Engineer: Our nanobody covers a mostly helical surface, with adjoining loops, on a Glycomycetaceae barstar, an inhibitor of barnase.

The target is MIDLDAMDEREFIAFVGRRPGMFTGRVTYDAVTSFLTGYARGAARNGGHGLDGLREWLLQRLGHGSPLGWPGIVLQLTFPDAEQLPTEFTPAQQETALRTLFDLLDAFLAERAATPD

The starting nanobody is QVQLQESGGGLVQAGGSLRLSCAASGRTFSLMNMGWFRQAPGKEREFVATIRWILSSTYYTDSVKGRFTISRDNAKNTVYLQMNSLKPDDTAVYYCAADIRLGRPLTNPNDVDYWGQGTQVTVSS

This is the structural model for those sequences.
Amino acid sequence: MIDLDAMDEREFIAFVGRRPGMFTGRVTYDAVTSFLTGYARGAARNGGHGLDGLREWLLQRLGHGSPLGWPGIVLQLTFPDAEQLPTEFTPAQQETALRTLFDLLDAFLAERAATPD
Amino acid sequence: QVQLQESGGGLVQAGGSLRLSCAASGRTFSLMNMGWFRQAPGKEREFVATIRWILSSTYYTDSVKGRFTISRDNAKNTVYLQMNSLKPDDTAVYYCAADIRLGRPLTNPNDVDYWGQGTQVTVSS
């Protein structure tokens, strides 16, 4: 049994990316981002960092403003040529969005760890 | 603070091939869109090929499609431009370029945050 309680934040998020079905049942962008939103809220309410700063970090990478929350901004980065973000995802779009999500989360957490307050 | 160093330029006969490399150093290399621009004498610097950090999506100007291939090796912090079927019109100084904004492909020279010093490519008839 993998010891989830022994992982630091970056390790845990990477593990979720490798095994999302352990946490959500369905492996879809909506389910995984909903799980991560709840995780981040719980961490923040208990004195942890969660995903604090993620939306701002993503906006800097997007290079312009957005009215969307961080899950929507990740989709804007994933599908830059789309006139509208997908409302229903093909299996290929699900895989693409999830891969982009976890690549961005890992880069964010690595960068946040390198510049602690 | 990113530094870009091109290599692999030179003189080649028409129909030949060259491979350009761009080694990057700095704190945030892996979080940039990267690309190649070129400037022929008396002309403006123009977009040649770019690769996004996200998904490694690639984009090419029309005159090089099918002949040039851009790729990246994140472990080596290096971007490559494989140039095949070279023509005299490809003669230019080639510049490596980087943009910290990931949202759109790096195709506009005014969006470039970091430039390399350039490497000369000369294609003889």
């Amino acid at each position: 049994m993998i010891d989830l309680d022994a992982m630091d934040e970056r390790e845990f998020i990477a593990f979720v990316g490798r095994r999302p079905g352990m946490f959500t049942g369905r492996v879809t962008y909506d389910a995984v981002t909903s799980f991560l939103t709840g995780y981040a809220r719980g961490a923040a309410r208990n004195g942890g960092h969660g995903l604090d700063g993620l939306r701002e970090w993503l906006l800097q990478r997007l290079g312009h403003g957005s009215p969307l929350g961080w899950p929507g901004i990740v989709l804007q980065l994933t599908f830059p040529d789309a006139e509208q973000l997908p409302t229903e995802f093909t299996p290929a779009q699900q895989e693409t969005a999830l891969r982009t999500l976890f690549d961005l989360l890992d880069a964010f957490l690595a960068e946040r760890a390198a510049t602690p307050d | 603070q990113v530094q870009l160093q091109e290599s692999g330029g030179g003189l080649v006969q028409a129909g030949g091939s060259l491979r350009l490399s761009c080694a990057a150093s700095g704190r945030t290399f892996s979080l940039m869109n990267m690309g190649w621009f070129r400037q022929a004498p008396g002309k403006e610097r123009e977009f040649v090929a770019t690769i996004r950090w996200i998904l490694s999506s690639t984009y090419y100007t029309d005159s090089v499609k099918g002949r040039f291939t851009i790729s990246r090796d994140n472990a080596k912090n290096t971007v490559y431009l494989q140039m095949n079927s070279l023509k005299p019109d490809d003669t230019a100084v080639y510049y490596c370029a980087a943009d910290i904004r990931l949202g759109r492909p790096l195709t506009n020279p005014n969006d470039v945050d970091y430039w390399g010093q350039g490497t000369q490519v000369t294609v003889s008839s």

Analyst: Every structure and outcome here is computed, not measured in a laboratory. Numbering is sequential along each chain, with no antibody scheme. Changed residues are always the binder's, and the residues they touch are the target's.

Engineer: The first trial puts arginine in place of Trp53, which rests on target Asp103, Leu104 and Ala107 from CDR2. What happens?

Analyst: Predicted affinity decreases sharply, and no reliable pose emerges. A charged side chain probably suits this partly nonpolar patch poorly.

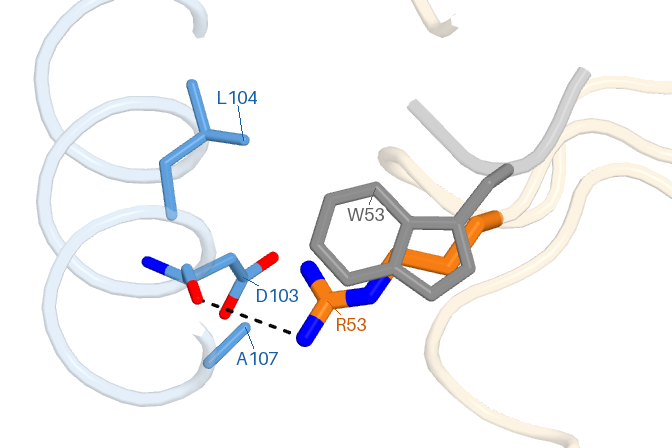
Arginine in place of Trp53 near target Asp103, Leu104 and Ala107, with the old side chain gray, the new orange and target residues blue. Throughout, dashed lines are the polar contacts of just the one model drawn; a bond that most other predictions lack is treated as absent in the text.

Engineer: And glycine in place of Arg52, which hydrogen-bonds to the target's Leu77 backbone and lies against Pro80?

Analyst: Predicted binding is much weaker. Glycine makes no lasting contact, while binder Trp53 loses Leu104 and Leu55 loses Thr96. Arginine seems to anchor the loop.

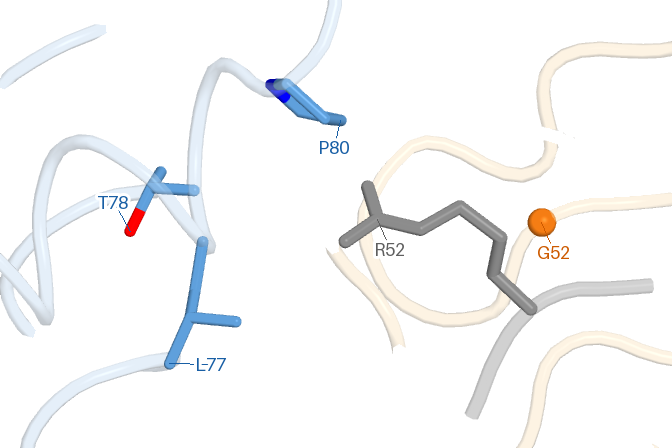
Glycine in place of Arg52, with target Leu77, Thr78 and Pro80.

Engineer: What about leucine in place of both Arg52 and Ile54, which also touches target Leu77?

Analyst: That is a far poorer predicted binder, with an uncertain placement. Leucine cannot supply arginine's hydrogen bond, though either change could contribute.

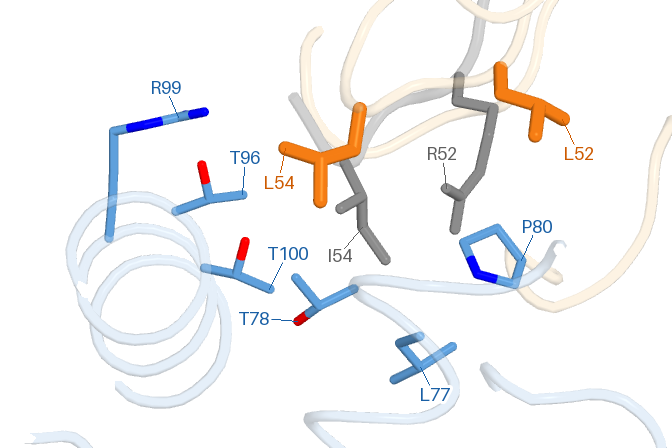
Leucines in place of Arg52 and Ile54, with target Leu77, Pro80 and Thr100.

Engineer: Take histidine in place of Arg27, leucine in place of Ile54 and phenylalanine in place of Leu102. Arg27 grazes target Thr115, Ile54 meets Leu77, and Leu102, in CDR3, lies against Arg61 with a backbone-to-backbone hydrogen bond.

Analyst: Predicted affinity is much lower. His27 has no stable partner, yet the other two keep their contacts, Leu54 adding Thr100 and Leu104, and Phe102 adding Leu77 and Leu104. The contacts don't explain the loss.

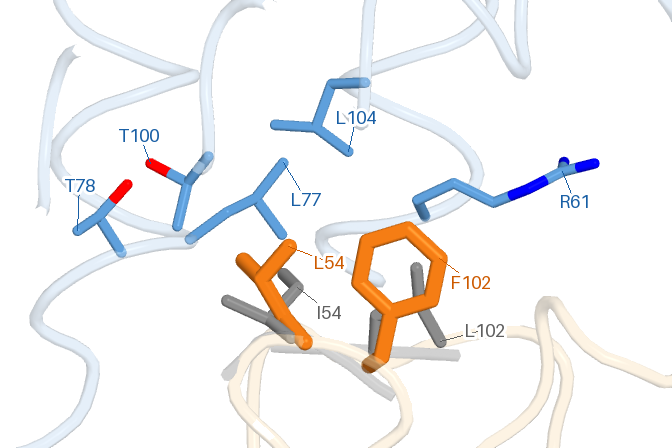
Leucine in place of Ile54 and phenylalanine in place of Leu102, with target Arg61, Leu77 and Leu104.

Engineer: How does alanine fare in place of Thr28, a CDR1 residue brushing target Glu111?

Analyst: Predicted affinity is about unchanged, so Thr28 stays. The faint contact disappears and apparently matters little.

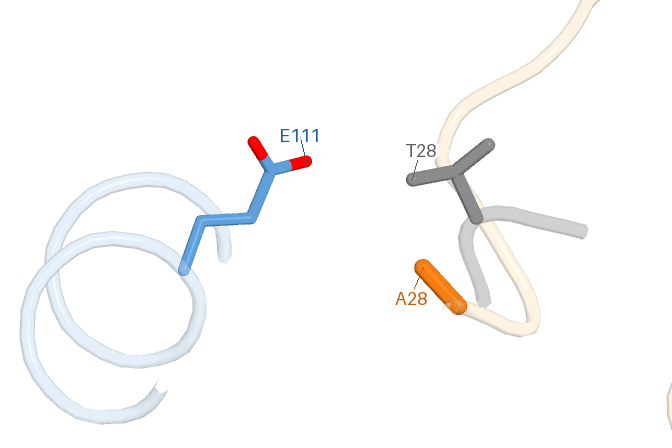
Alanine in place of Thr28, with target Glu111.

Engineer: Next comes valine in place of Arg52, with glutamine in place of Gly103, whose backbone bonds to that of target Arg61.

Analyst: The pair is predicted to destabilize the complex greatly, leaving no dependable pose. Losing arginine's bond to Leu77 might suffice, so glutamine's effect is unknown.

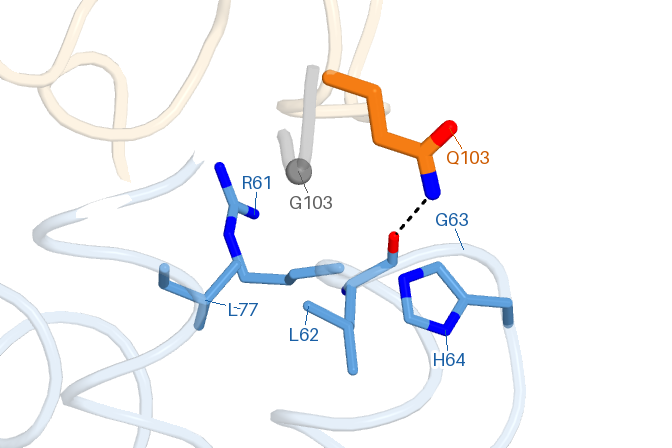
Glutamine in place of Gly103, with target Arg61, Leu62 and His64.

Engineer: Suppose we have glutamate in place of Arg52, leucine in place of Gly103 and arginine in place of Tyr59, which skims target Pro80 and Asp81?

Analyst: Predicted binding is far weaker, and the arrangement is unresolved. Glutamate cannot donate arginine's hydrogen bond and may be repelled by Asp81, but the three effects are inseparable.

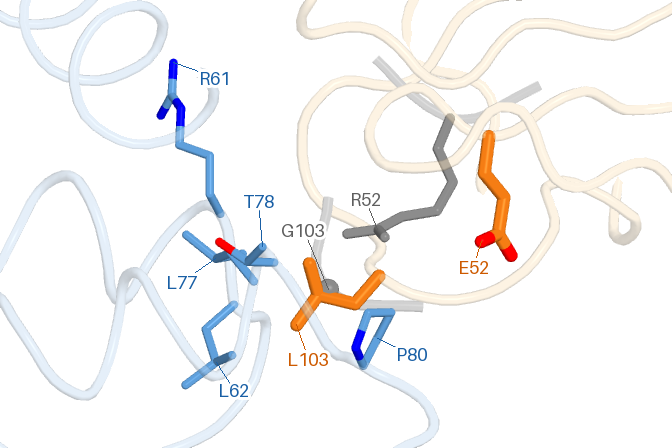
Glutamate in place of Arg52 and leucine in place of Gly103, with target Arg61, Leu77 and Pro80.

Engineer: Now valine in place of Thr28, glycine in place of Trp53 and asparagine in place of Gly103, at the target's Glu111, Leu104 and Arg61 sites respectively?

Analyst: Predicted affinity holds roughly level, and the working design stands. Gly53 loses contact and binder Arg52 leaves Pro80. However, Val28 meets Ala110, binder Leu31 reaches Leu104, and Asn103 touches Leu62 and bonds to its backbone. These gains may offset the missing tryptophan.

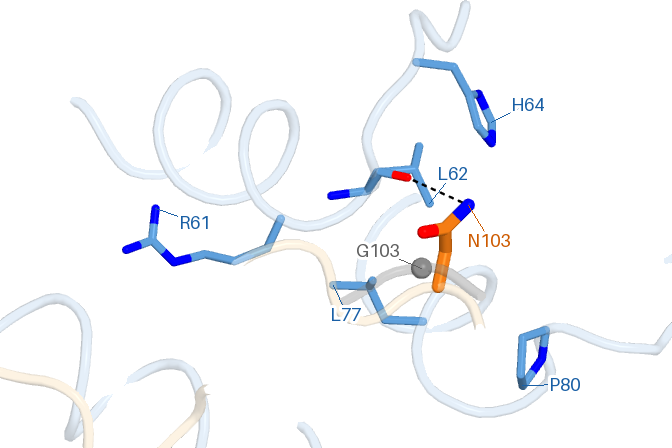
Asparagine in place of Gly103, with target Arg61, Leu62 and His64.

Engineer: What of tyrosine in place of Ile54, against target Leu77?

Analyst: Predicted affinity decreases steeply. Tyrosine touches Thr96 and hydrogen-bonds to Arg99, but the nanobody shifts. Its Arg52 trades the Leu77 bond for a salt bridge with Asp81, Trp53 moves from Asp103 to Leu77 and Thr100, and Leu55 leaves Thr96. The ring is probably too bulky for the original fit.

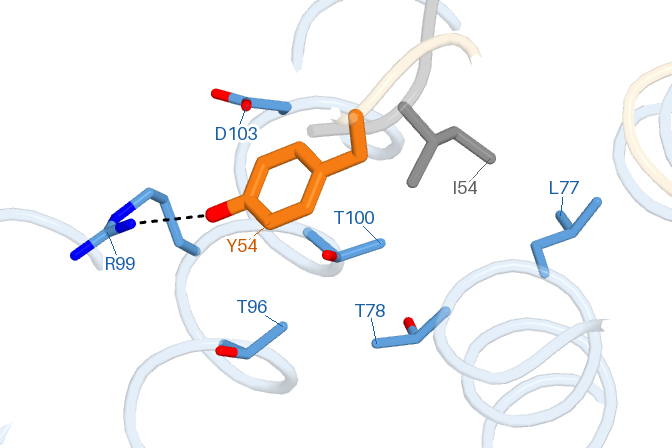
Tyrosine in place of Ile54, with target Leu77, Thr96 and Arg99.

Engineer: And isoleucine in place of Leu31, which sits on target Trp57?

Analyst: Predicted affinity increases, and this becomes the working design. Ile31 keeps Trp57 and adds Ala107, although binder Gly103 loses its bond to Arg61. Branching nearer the backbone may fit this nonpolar spot better.

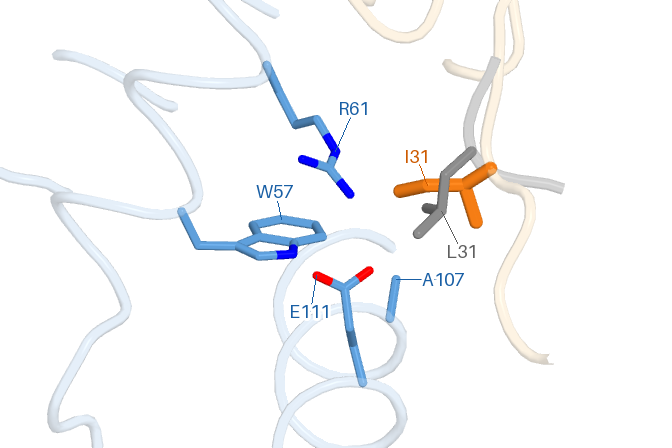
Isoleucine in place of Leu31, with target Trp57 and Ala107.

Engineer: From there, consider glycine in place of Leu55, serine in place of Arg101 and tyrosine in place of Leu102. The originals touch target Thr96, Gly63 and Arg61 respectively.

Analyst: It is a much poorer predicted binder, with no settled pose. Shrinking two contacting side chains may cost packing, but no single change can be blamed.

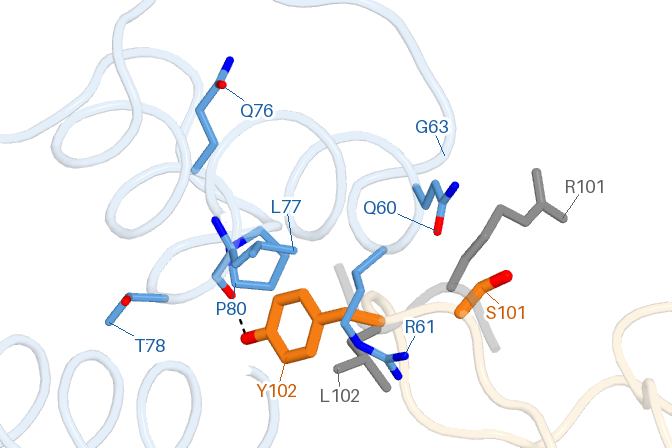
Serine in place of Arg101 and tyrosine in place of Leu102, with target Arg61 and Gly63.

Engineer: How about valine in place of Ile31, arginine in place of Trp53 and tyrosine in place of Ile54? The originals cover target Trp57, Leu77, Thr100, Asp103, Leu104 and Ala107.

Analyst: Predicted binding is far weaker, and the placement is doubtful. Arg53 and Tyr54 are each unfavorable alone, so we learn little about valine.

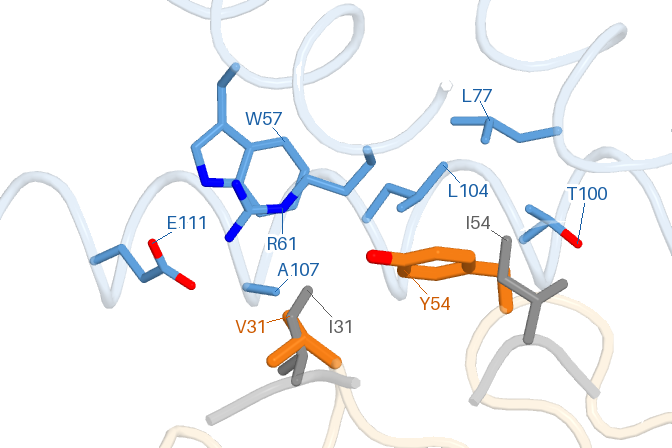
Valine in place of Ile31 and tyrosine in place of Ile54, with target Trp57, Leu77 and Ala107.

Engineer: Another trial has glycine in place of Leu55, tyrosine in place of Leu102 and arginine in place of Gly103. The leucines meet target Thr96 and Arg61, while Gly103 now only grazes Arg61, Leu77 and Pro80.

Analyst: Predicted affinity is again much lower, without a trustworthy pose. The recurring Gly55 and Tyr102 are suspects, though neither is isolated.

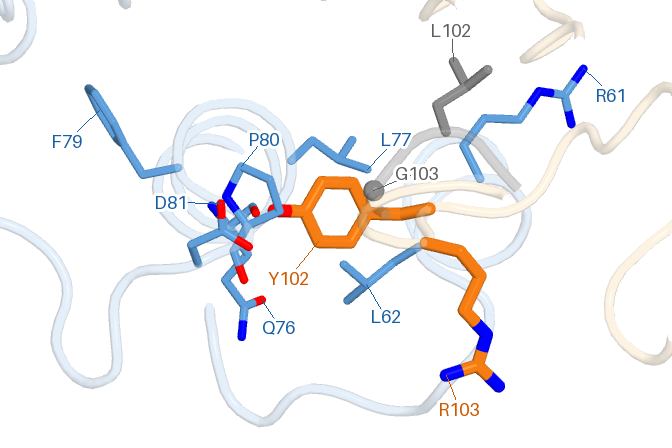
Tyrosine in place of Leu102 and arginine in place of Gly103, laid onto the earlier design's pose near target Arg61, Leu77 and Pro80.

Engineer: Then threonine in place of Ile31, on target Trp57 and Ala107, with lysine in place of that lightly touching Gly103?

Analyst: Together they are predicted to stabilize the complex, and both enter the working design. Thr31 keeps those contacts and hydrogen-bonds to Glu111. Lys103 lies along Leu62 and Pro80 and bonds to His64. Binder Arg104 gains a bond to Pro80's backbone and a salt bridge with Asp81. Both new residues combine packing with a polar group, which may explain the shared gain.

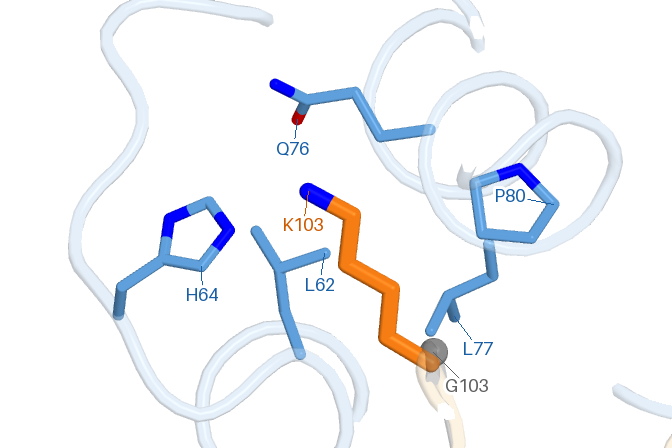
Lysine in place of Gly103, with target Leu62, His64 and Pro80.

Engineer: What follows from alanine in place of Leu55 and tryptophan in place of both Ile100 and Lys103? Leu55 now meets target Thr96 and Arg99, Ile100 meets Arg61, and Lys103 bonds to His64.

Analyst: Predicted affinity decreases greatly, and no convincing pose remains. Two large rings may crowd CDR3 while alanine gives up packing.

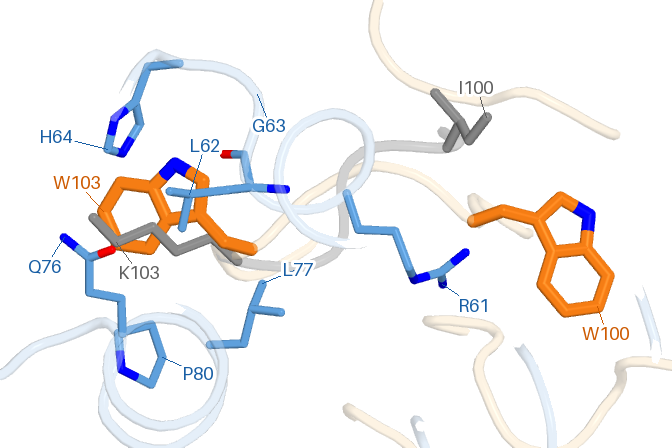
Tryptophans in place of Ile100 and Lys103, with target Arg61, Leu62 and His64.

Engineer: Now phenylalanine in place of Ser30, isoleucine in place of Arg101 and alanine in place of Asp113? Only Arg101 has a steady partner, target Gly63.

Analyst: Predicted binding is stronger, so all three carry forward. Ile101 touches Arg61 as well as Gly63, while Phe30 and Ala113 stay off the target. Binder Phe29 gains Ala110 and Ala114, and Arg104 loses its two new bonds. Extra nonpolar packing may be responsible, but no one change can take the credit.

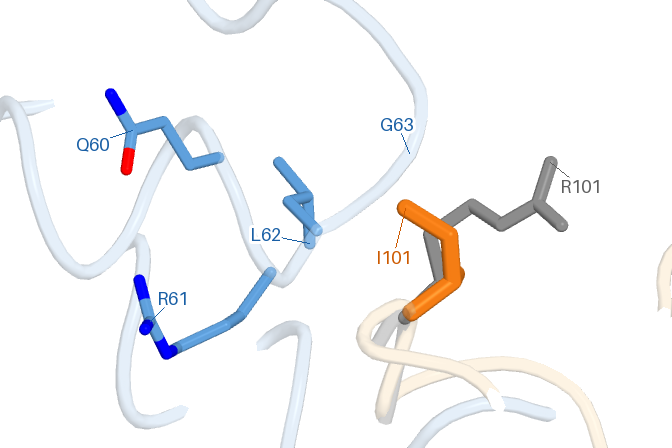
Isoleucine in place of Arg101, with target Arg61 and Gly63.

Engineer: And tyrosine in place of Phe29, phenylalanine in place of Ile54 and isoleucine in place of Leu102? Phe29 covers target Ala110, Glu111 and Ala114, and the others meet Leu77 and Arg61 respectively.

Analyst: That gives a far poorer predicted binder. Phe54 adds Thr100 and Ile102 adds Leu77, but Tyr29 disengages, binder Thr31 loses its Glu111 bond and Leu55 leaves Thr96. Those losses probably outweigh the additions.

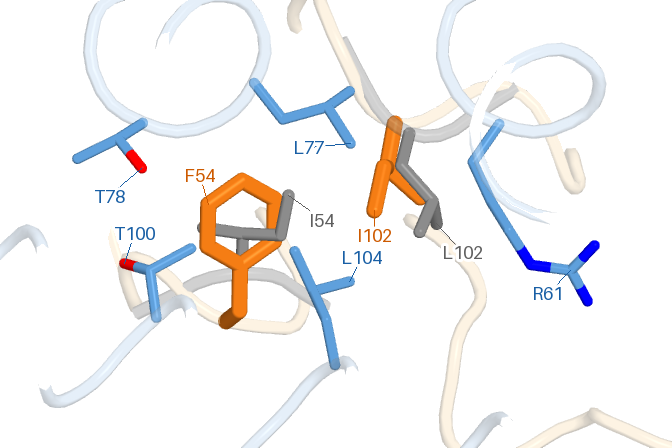
Phenylalanine in place of Ile54 and isoleucine in place of Leu102, with target Arg61, Leu77 and Thr100.

Engineer: What about serine in place of Arg52, still holding target Leu77 and Pro80?

Analyst: Predicted affinity is lower. Serine keeps neither contact, presumably because it is too short to reach.

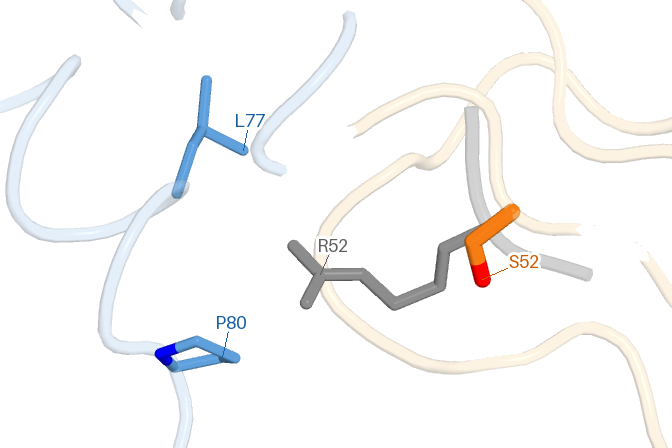
Serine in place of Arg52, with target Leu77 and Pro80.

Engineer: Which design comes out best overall?

Analyst: The working design with Phe30, Thr31, Ile101, Lys103 and Ala113. Its predicted affinity is far higher than the starting nanobody's, and its interface is modelled confidently.

Its sequence is QVQLQESGGGLVQAGGSLRLSCAASGRTFFTMNMGWFRQAPGKEREFVATIRWILSSTYYTDSVKGRFTISRDNAKNTVYLQMNSLKPDDTAVYYCAADIILKRPLTNPNDVAYWGQGTQVTVSS

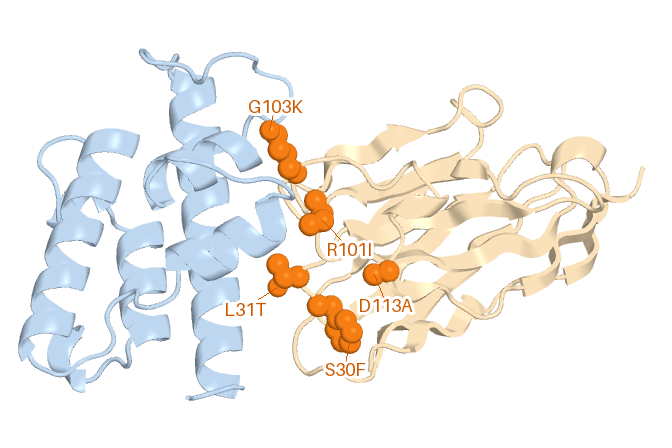
The whole final complex, target pale blue and binder pale orange, with side chains that differ from the start as orange spheres.

Engineer: So what does this target want from a binder?

Analyst: In CDR2, the predictions favor Arg52 reaching the target's Leu77 backbone, followed by nonpolar Trp53, Ile54 and Leu55 over Leu104, Leu77 and Thr96. In CDR1, they favor Phe29 on target Ala110 and Ala114, and a branched residue at 31 against Trp57, with threonine also bonding to Glu111. In CDR3, they favor nonpolar Ile101 and Leu102 at target Arg61, preserving Leu102's backbone bond, and the long, polar-tipped Lys103 reaching His64. Thr31, Ile101 and Lys103 are supported only in combinations.

They disfavor shortening binder Arg52, arginine at 53 and tyrosine at 54. Trimming Leu55 or replacing Leu102 also looks risky, though those changes never appear alone.